User: The target is LYR motif-containing protein 2.
Target sequence: MAASRIPPAALNFKQFLQRQKVLSLYRSILRTIRKVPNKEDQQYLENWAREEFKRNKNVKEEDVIRMMVTQGRRQLQDLTRTLQLAQSS
Starting antibody, heavy-chain then light-chain variable domain: VH: QVQLVQSGAEVKKPGASVKVSCKASGYTFTDYSIHWVRQAPGQGLEWMGWIDPGNGDTNYAQKFQGRVTMTRDTSISTAYMELSRLRSDDTAVYYCARVKKGFLWKLYSALDYWGQGTLVTVSS VL: DIQMTQSPSSLSASVGDRVTITCRASQSVIFLLNWYQQKPGKAPKLLIYAAINLASGVPSRFSGSGSGTDFTLTISSLQPEDFATYYCQQARSYPWTFGQGTKVEIK

Predicted starting complex, target first:
């Protein structure tokens, strides 16, 4: 274990940390969406984001989840940049 | 290299049907939805609908509901659009184009690669 | 349905000019707006997605701005190869809809 032998509880801890990354991403996306000034547009995007995460709630494969988080962070960066550029003009 | 290659031009009489094919290459066919957009001569672009090639789900513009059928064959990476009960105002170039599927991709939905277009002429 | 209105319908400009095309939506599309270029006899080509993002391989003289209902495509220094018709398109709701197009002619 060497990294030796990882007991089942340790595997559950790695799964917990990965889920925390997913939840952190979700919260960051919602926080960014709340900056959208039109309330109906904000609700539209919040509902869409909620349904996206709900649809993918049962994905178990670590590599798939890692890819989703990476792509989600890239999209969050693009959304944040879009909001900043719209305000600076 | 991404390509969407469409079937050749067609001449049809009013009341007939047409089926246009769109063969994809250079990417994983089921990772993108296929949208269909048409353009009447000298006119702008009109969205017709999409198909998800992974599961076959479709969404049609209401204007075409009941006349359009979108299908696919994943074994040859090909999408199809069939339009029935043709009228002269269906004369147009018909395009297929892809839109990325995936987690959180809706915010950046765009028609990033297009087929070359298929002219369908409907005349009596 | 969300209606997209472009202005102007056509324009003539010289090489090197700054060209601005506007697009107005009948209701908010947030940032879900794309720009396409279409040359005669060719399929449209994606220029800008999500209002401001340059598509891969598109020259940096193209830029997009705006949010909500009002959007702008800018060509900072018009080149001979930019002779084309430009379309905006909303991706907020189905049916997806396009502006009527803006034809850019080079003097």
């Amino acid at each position: 274990m060497a990294a030796s032998r990882i007991p089942p509880a340790a595997l559950n801890f790695k799964q917990f940390l990965q889920r925390q990354k997913v939840l952190s991403l979700y919260r960051s996306i919602l926080r960014t969406i709340r900056k959208v000034p039109n309330k109906e547009d904000q609700q539209y995007l919040e509902n869409w984001a909620r349904e996206e995460f709900k649809r993918n709630k049962n994905v178990k494969e670590e590599d798939v989840i890692r890819m989703m988080v990476t792509q989600g962070r890239r999209q969050l960066q693009d959304l944040t940049r879009t909001l900043q550029l719209a305000q600076s003009s | 290299q991404v390509q969407l290659v469409q079937s050749g031009a067609e001449v049809k009489k009013p009341g007939a049907s047409v089926k246009v094919s769109c063969k994809a290459s250079g990417y994983t066919f089921t990772d993108y939805s296929i949208h269909w957009v048409r353009q009447a001569p000298g006119q702008g672009l009109e969205w017709m609908g999409w198909i998800d090639p992974g599961n076959g789900d479709t969404n049609y513009a209401q204007k075409f509901q009941g006349r359009v059928t979108m299908t696919r064959d994943t074994s040859i990476s090909t999408a199809y659009m069939e339009l029935s009960r043709l009228r002269s105002d269906d004369t147009a170039v018909y395009y297929c184009a892809r839109v990325k599927k995936g987690f959180l991709w809706k915010l950046y939905s765009a028609l990033d690669y297009w087929g070359q277009g298929t002219l369908v002429t409907v005349s009596s | 349905d969300i209606q997209m209105t472009q202005s102007p319908s056509s324009l003539s400009a010289s090489v090197g000019d700054r060209v601005t095309i506007t697009c107005r939506a009948s209701q908010s599309v947030i940032f879900l707006l794309n720009w396409y270029q279409q040359k005669p006899g060719k399929a449209p080509k994606l220029l800008i997605y999500a209002a401001i993002n340059l598509a891969s391989g598109v020259p940096s003289r193209f830029s997009g701005s705006g949010s909500g209902t009002d959007f702008t495509l800018t060509i900072s220094s018009l080149q001979p190869e930019d002779f084309a018709t430009y379309y905006c398109q909303q991706a907020r709701s189905y049916p997806w809809t396009f502006g009527q197009g803006t034809k850019v002619e080079i003097k």
Every structure and binding outcome discussed here is computed by models, not measured in an experiment.

User: Round one makes two changes in CDR-H3, K106R and Y108F, counting residues sequentially along each chain. Heavy-chain Lys106 hydrogen-bonds to target Tyr44 and packs against Tyr44 and Trp48. Heavy-chain Tyr108 hydrogen-bonds through its side chain to the backbone of target Gln75 and lies against Gln75 and Asp78. Is the double variant a stronger binder?

Reply: Yes, it is predicted to be stronger, and it becomes the parent sequence. Arg106 keeps only Trp48, and Phe108 keeps its packing but not the hydrogen bond. Nearby, heavy-chain Leu104 gains Gly72 and Gln75 while losing Phe53, and Leu107 gains Leu45. The added nonpolar packing may outweigh the lost hydrogen bonds, but the two changes can't be separated here.

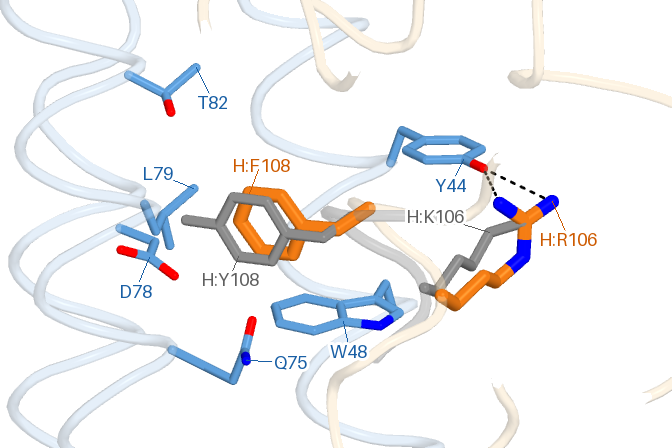
Heavy-chain K106R and Y108F near target Tyr44, Trp48, Gln75, Asp78, Leu79 and Thr82, with old side chains in gray, new ones in orange and target residues in blue. Each close-up shows one of several predicted models, with close polar atoms joined by dashes; only those that persist from model to model count as bonds in the text.

User: Next come heavy-chain G102M and L104K, also in CDR-H3. Gly102 only grazes target Glu52. Leu104 packs on Ile29, Trp48, Glu52, Gly72 and Gln75, and its backbone hydrogen-bonds to Glu52. How would this pair change the binder's engagement with the target?

Reply: It is predicted to weaken engagement severely, so the parent sequence stays. The model can't place either new side chain reliably, so there are no new contacts to read. One plausible reason is that lysine puts a charge where leucine made largely nonpolar contacts, though G102M could share the blame.

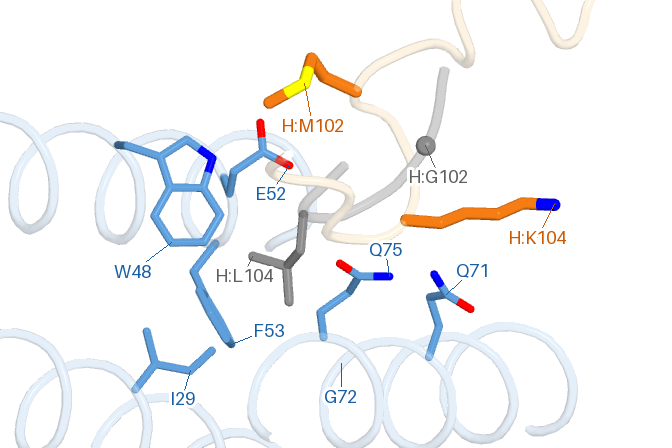
Heavy-chain G102M and L104K laid onto the earlier design's pose, with target Ile29, Trp48, Glu52, Phe53, Gln71, Gly72 and Gln75.

User: This round combines heavy-chain G102K and F108S with light-chain N53E in CDR-L2. Gly102 still grazes Glu52, Phe108 packs on Gln75 and Asp78, and light-chain Asn53 hydrogen-bonds to target Arg81. Is it true, as my colleague thinks, that this variant binds more poorly than the parent sequence?

Reply: Yes, your colleague's view matches the prediction: binding is weaker, and the parent sequence is kept. Lys102 makes only slight contact with Glu52 and Gln71, and Ser108 does little more than brush Gln75. Light-chain Glu53 gains a salt bridge with Arg81 but sits close to Asp78, which is also negative. Lost aromatic packing and that repulsion are both likely contributors, not proven ones.

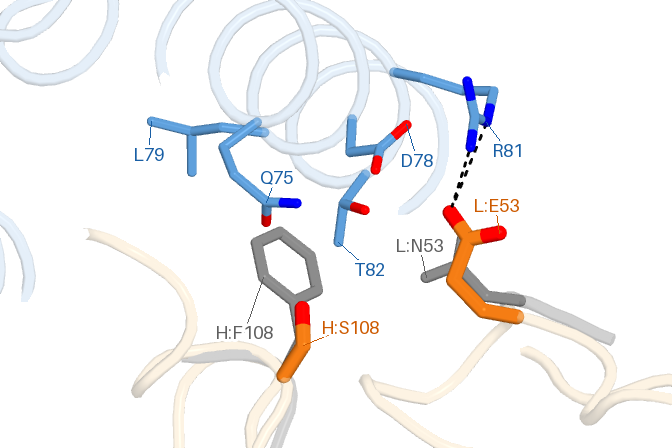
Heavy-chain F108S and light-chain N53E near target Gln75, Asp78, Leu79, Arg81 and Thr82.

User: Now a single change in CDR-H3, heavy-chain L107F. Leu107 packs against target Leu45 and Trp48. Does L107F bring about stronger binding than that of the parent sequence?

Reply: Yes, stronger binding is predicted, and Phe107 joins the parent sequence. It keeps Leu45 and Trp48 and adds Ile33. Around it, heavy-chain Phe103 gains Gly72, Phe108 gains Leu79 and light-chain Leu32 gains Trp48. Leu104 lets go of Trp48 and Gly72, and light-chain Ile30 lets go of Tyr44. The larger aromatic ring probably fills this nonpolar patch better.

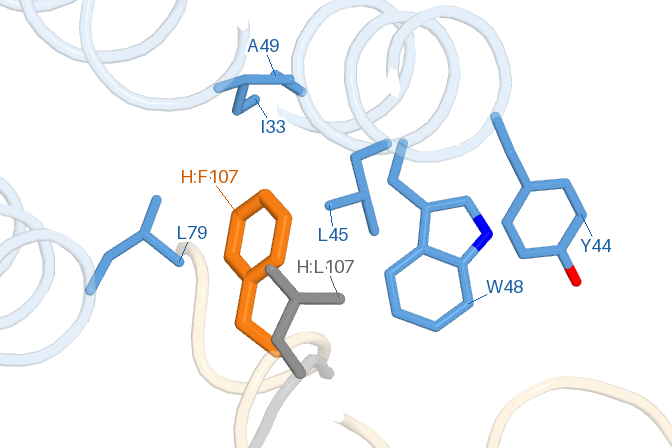
Heavy-chain L107F near target Ile33, Tyr44, Leu45, Trp48, Ala49 and Leu79.

User: The following round makes heavy-chain F107G with two CDR-L1 changes, light-chain S28N and F31I. Phe107 packs on Ile33, Leu45 and Trp48. Light-chain Ser28 hydrogen-bonds to target Asp41, and Phe31 packs on Leu79, Thr82 and Leu83. In what direction, if any, would this move binding?

Reply: Sharply downward, by prediction, and the parent sequence is unchanged. None of the three new residues gets a reliable placement. Glycine has no side chain to replace the phenylalanine's packing, which may be a large part of the loss, but the light-chain changes are not tested apart from it.

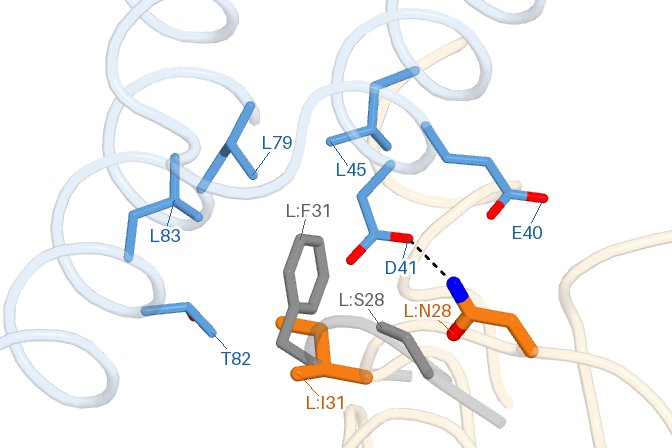
Light-chain S28N and F31I near target Glu40, Asp41, Leu45, Leu79, Thr82 and Leu83.

User: Here heavy-chain K101I is combined with light-chain I52V and N53R, both in CDR-L2. Lys101 has no steady target contact. Light-chain Ile52 packs on Thr82 and Leu85, while Asn53 hydrogen-bonds to Arg81 and Thr82. Is this variant a stronger binder?

Reply: Yes, it is predicted to be stronger, and all three changes enter the parent sequence. Light-chain Arg53 forms a salt bridge with target Asp78, hydrogen-bonds to that residue's backbone and to Thr82, and packs on Arg81 and Thr82. Val52 adds Ala86 to its contacts, Ile101 still touches nothing steadily, and heavy-chain Leu104 regains Phe53. Pairing a positive side chain with Asp78 is the likeliest help, though no variant isolates it.

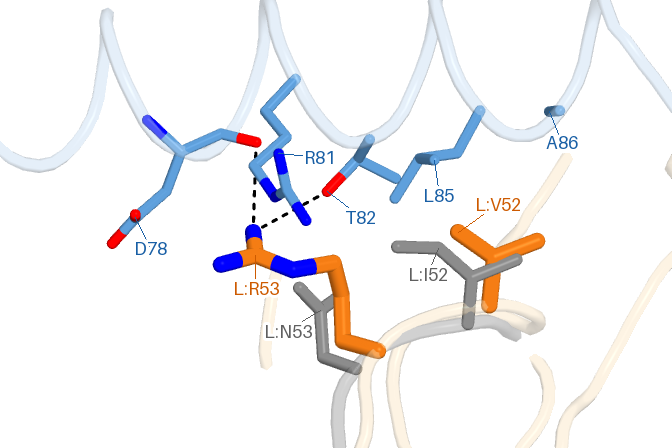
Light-chain I52V and N53R near target Asp78, Arg81, Thr82, Leu85 and Ala86.

User: Consider heavy-chain L111M, at a position with no steady contact to the target. How would it change engagement?

Reply: Engagement is predicted to be essentially unchanged, so the parent sequence stands. Met111 makes no steady contact either, which fits a swap of one nonpolar residue for another away from the interface.

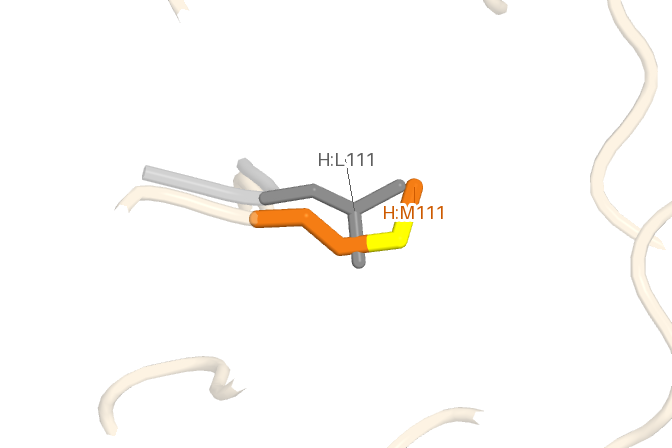
Heavy-chain L111M, with no target residue close enough to be drawn.

User: Heavy-chain W105S is next, in CDR-H3. Trp105 packs on target Gln75. My colleague thinks this variant binds more poorly than the parent sequence. Is that so?

Reply: No, predicted binding is comparable, and the parent sequence is retained. Ser105 hydrogen-bonds to Gln75 instead of packing on it. A polar contact with a polar residue may make up for the lost ring.

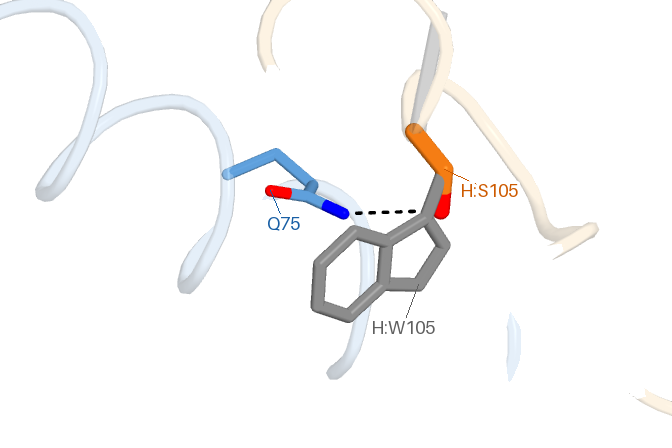
Heavy-chain W105S near target Gln75.

User: What if W105S comes with two CDR-H2 changes, heavy-chain G54D and N55D? Gly54 and Asn55 lack steady target contacts, and Trp105 packs on Gln75. Does the trio bring about stronger binding?

Reply: No; predicted binding roughly matches the parent sequence, which is not replaced. Asp54 and Asp55 still make no steady contact, and Ser105 again hydrogen-bonds to Gln75. The added negative charges probably sit too far from the target to matter much.

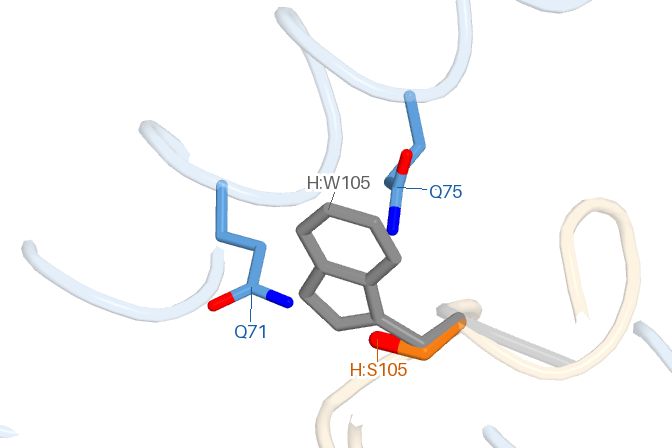
Heavy-chain W105S, from the variant also carrying G54D and N55D, near target Gln71 and Gln75.

User: A related round keeps heavy-chain N55D and W105S but adds light-chain A91S in CDR-L3. Asn55 has no steady contact, Trp105 packs on Gln75, and light-chain Ala91 lightly touches Trp48. In what direction, if any, would binding move?

Reply: No clear direction; it is predicted to stay about where it was, and so does the parent sequence. Asp55 remains out of contact, light-chain Ser91 touches Trp48 as lightly as alanine did, and Ser105 now only skims Gln75. Position 105 therefore seems to contribute little in these models.

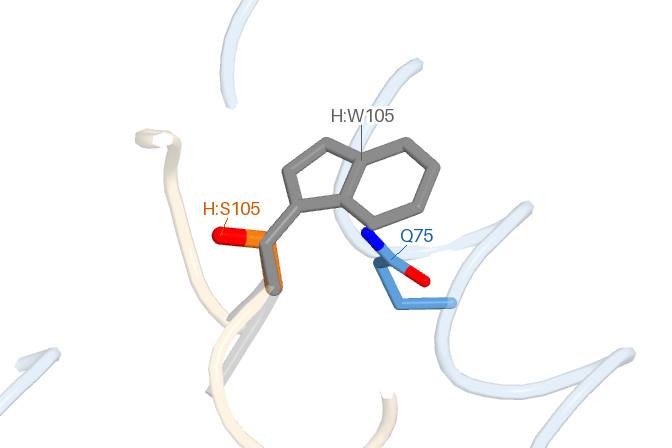
Heavy-chain W105S, from the variant also carrying N55D and light-chain A91S, near target Gln75.

User: This one puts heavy-chain F107L and F108T together with light-chain V52S. Phe107 packs on Ile33, Leu45 and Trp48; Phe108 on Gln75, Asp78 and Leu79; light-chain Val52 on Thr82, Leu85 and Ala86. Is it a stronger binder?

Reply: No, it is predicted to be a far weaker binder, and the parent sequence holds. Leu107 keeps only Trp48, Thr108 just reaches Gln75, and light-chain Ser52 has faint contact with Thr82 and Leu85. Light-chain Arg53 also loses its hydrogen bonds to Thr82 and the Asp78 backbone, along with its packing on Thr82. Ile30 regains Tyr44. Smaller or more polar side chains probably leave the nonpolar surface poorly covered, with the blame shared among them.

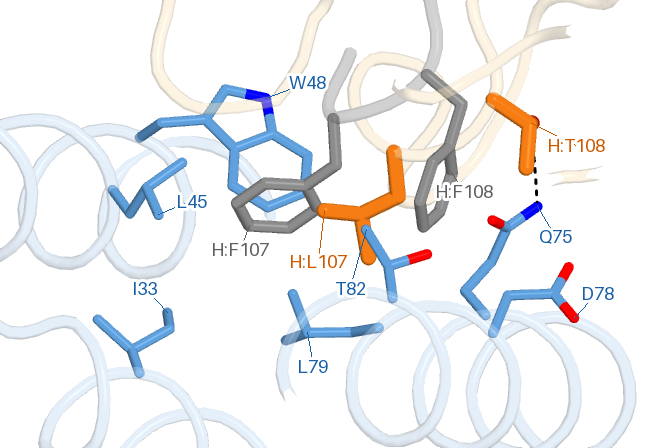
Heavy-chain F107L and F108T near target Ile33, Leu45, Trp48, Gln75, Asp78, Leu79 and Thr82.

User: Now heavy-chain L104P and F107L with light-chain S93G in CDR-L3. Leu104 packs on Ile29, Glu52, Phe53 and Gln75, with a backbone hydrogen bond to Glu52. Phe107 holds Ile33, Leu45 and Trp48, and light-chain Ser93 has slight contact with Tyr44. How would engagement change?

Reply: It is predicted to weaken greatly, leaving the parent sequence in place. Pro104 packs instead on Met68, Gln71 and Gly72, with its backbone hydrogen-bonded to Asn56. Leu107 holds Trp48, Gln75 and Leu79, and light-chain Gly93 has no steady contact. Heavy-chain Phe103 loses Phe53 and Gly72, and Arg106 loses Trp48. Proline's rigidity may have forced the loop to rearrange, but F107L and S93G changed too.

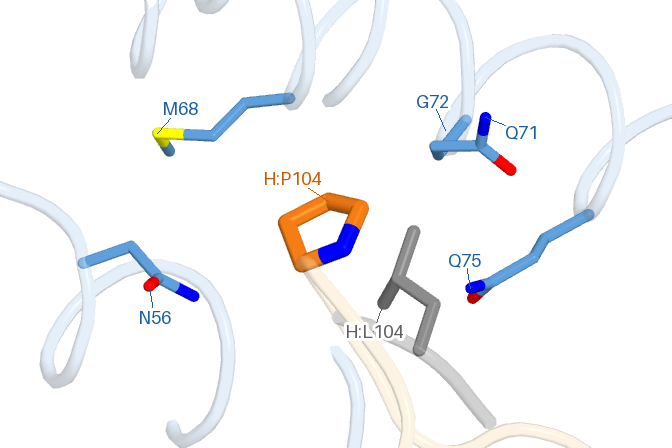
Heavy-chain L104P, with the old binder laid onto the new pose, near target Asn56, Met68, Gln71, Gly72 and Gln75.

User: Heavy-chain L104K returns, with R106F and light-chain I30E. Leu104's contacts are as just described for the parent sequence. Arg106 packs on Trp48, and light-chain Ile30 packs on Val36, Asp41 and Leu45. Would you agree with my colleague that this variant binds more poorly?

Reply: Yes, much more poorly, according to the prediction, so the parent sequence remains. No new side chain is placed with confidence. Lysine again brings charge to leucine's site, and light-chain Glu30 would bring negative charge to a site beside Asp41. Either could hurt, and R106F adds a further unknown.

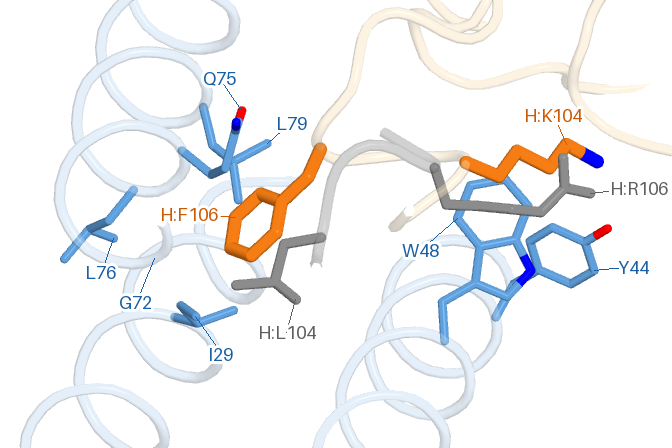
Heavy-chain L104K and R106F laid onto the earlier design's pose, with target Ile29, Tyr44, Trp48, Gly72, Gln75, Leu76 and Leu79.

User: This round pairs heavy-chain G102M with light-chain S28T and L32V. Gly102 grazes Glu52, light-chain Ser28 hydrogen-bonds to Asp41, and Leu32 packs on Trp48. Does stronger binding result?

Reply: No, binding is predicted to weaken substantially, and the parent sequence is kept. Met102 packs on Gln75, and light-chain Thr28 preserves the Asp41 hydrogen bond, but Val32 loses steady contact. Heavy-chain Leu104 trades Ile29 for Trp48 and its backbone bond to Glu52 for one to Gln75, while Phe108 loses Gln75. The bulk of Met102 may disturb the loop, and the shorter Val32 may also cost packing.

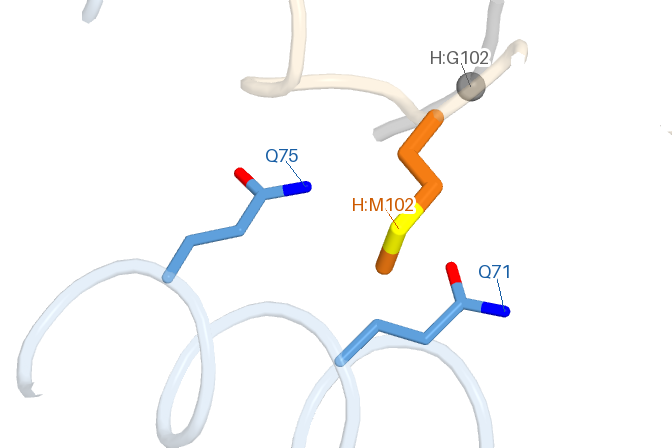
Heavy-chain G102M near target Gln71 and Gln75.

User: Take heavy-chain G102A, L104F and F108D together. Gly102 grazes Glu52. Leu104 packs on Ile29, Glu52, Phe53 and Gln75 and has its backbone bond to Glu52. Phe108 packs on Gln75, Asp78 and Leu79. Which way would binding move?

Reply: Far downward, by prediction, and the parent sequence survives. Ala102 barely reaches Gln75. Phe104 packs on Ile29, Glu52 and Gly72 but loses the backbone bond, and Asp108 lies near like-charged Asp78. Phe103 drops Glu52, Phe53 and Gly72, while Trp105 gains Ile29 and Phe107 gains Leu79. Charge repulsion at 108 is a reasonable suspect, not an isolated cause.

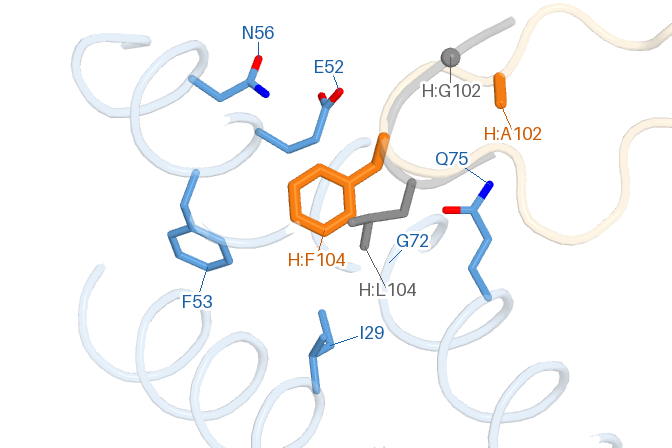
Heavy-chain G102A and L104F near target Ile29, Glu52, Phe53, Asn56, Gly72 and Gln75.

User: Heavy-chain R106K stands alone this time. Arg106 packs on Trp48. Is the lysine variant a stronger binder?

Reply: No, it is predicted to be weaker, so arginine stays. Lys106 still packs on Trp48; light-chain Phe31 loses Leu45 and Ile30 gains Tyr44. These small shifts don't clearly explain the drop.

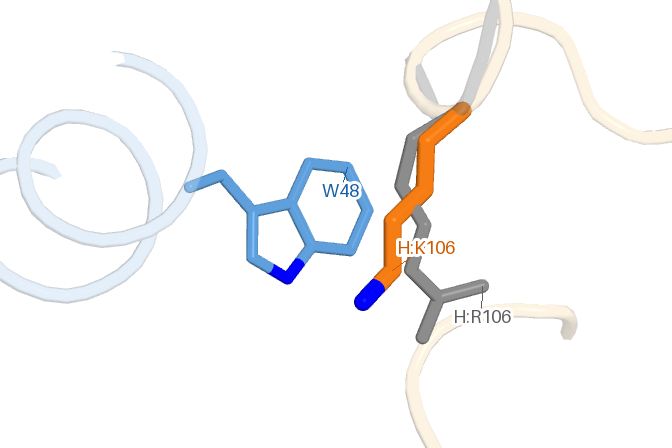
Heavy-chain R106K near target Trp48.

User: Which design is the overall best, then?

Reply: It is the parent sequence as it now stands, with heavy-chain K101I, K106R, L107F and Y108F and light-chain I52V and N53R. It is predicted to bind far more strongly than the starting antibody.
Best design, heavy-chain then light-chain: VH: QVQLVQSGAEVKKPGASVKVSCKASGYTFTDYSIHWVRQAPGQGLEWMGWIDPGNGDTNYAQKFQGRVTMTRDTSISTAYMELSRLRSDDTAVYYCARVKIGFLWRFFSALDYWGQGTLVTVSS VL: DIQMTQSPSSLSASVGDRVTITCRASQSVIFLLNWYQQKPGKAPKLLIYAAVRLASGVPSRFSGSGSGTDFTLTISSLQPEDFATYYCQQARSYPWTFGQGTKVEIK

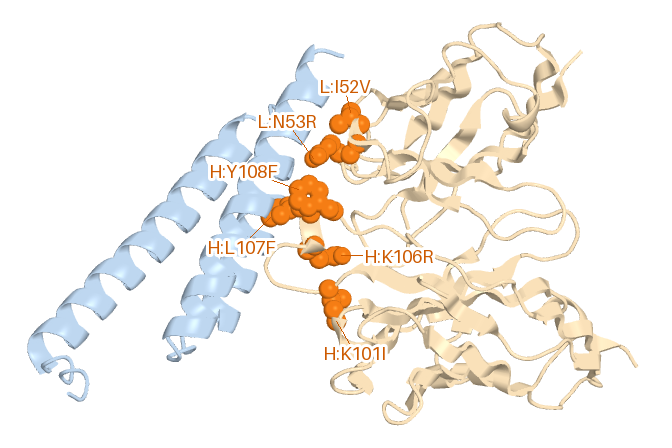
The whole complex, with the target in pale blue, the binder in pale orange and side chains that differ from the start as orange spheres.

User: What does this target want from a binder?

Reply: The predictions favor a mostly nonpolar CDR-H3 supported by the light chain. At heavy-chain 107, phenylalanine suits the patch of Ile33, Leu45 and Trp48; its advantage over leucine is the clearest lesson, because that change was tested alone. At 106, arginine is favored over lysine, also on a lone change, though the contacts don't say why.

The other preferences are less certain, because the changes came in groups. Heavy-chain 104 appears to want leucine: lysine, proline and phenylalanine all appear in much weaker variants. Position 108 seems to want an aromatic residue against Gln75, Asp78 and Leu79, so avoid serine, threonine and especially aspartate there. Glycine at 102 is the cautious choice, since every variant replacing it is predicted to be weaker. Position 105 is tolerant, with tryptophan and serine about equal.

On the light chain, the models favor a positive side chain at 53 to meet Asp78, and a small nonpolar one at 52 for Thr82, Leu85 and Ala86. Keeping Ile30, Phe31 and Leu32 is prudent, as is a residue at 28 that can hydrogen-bond to Asp41. Above all, avoid placing negative charge near Asp41 or Asp78, or giving up nonpolar bulk where CDR-H3 meets the target.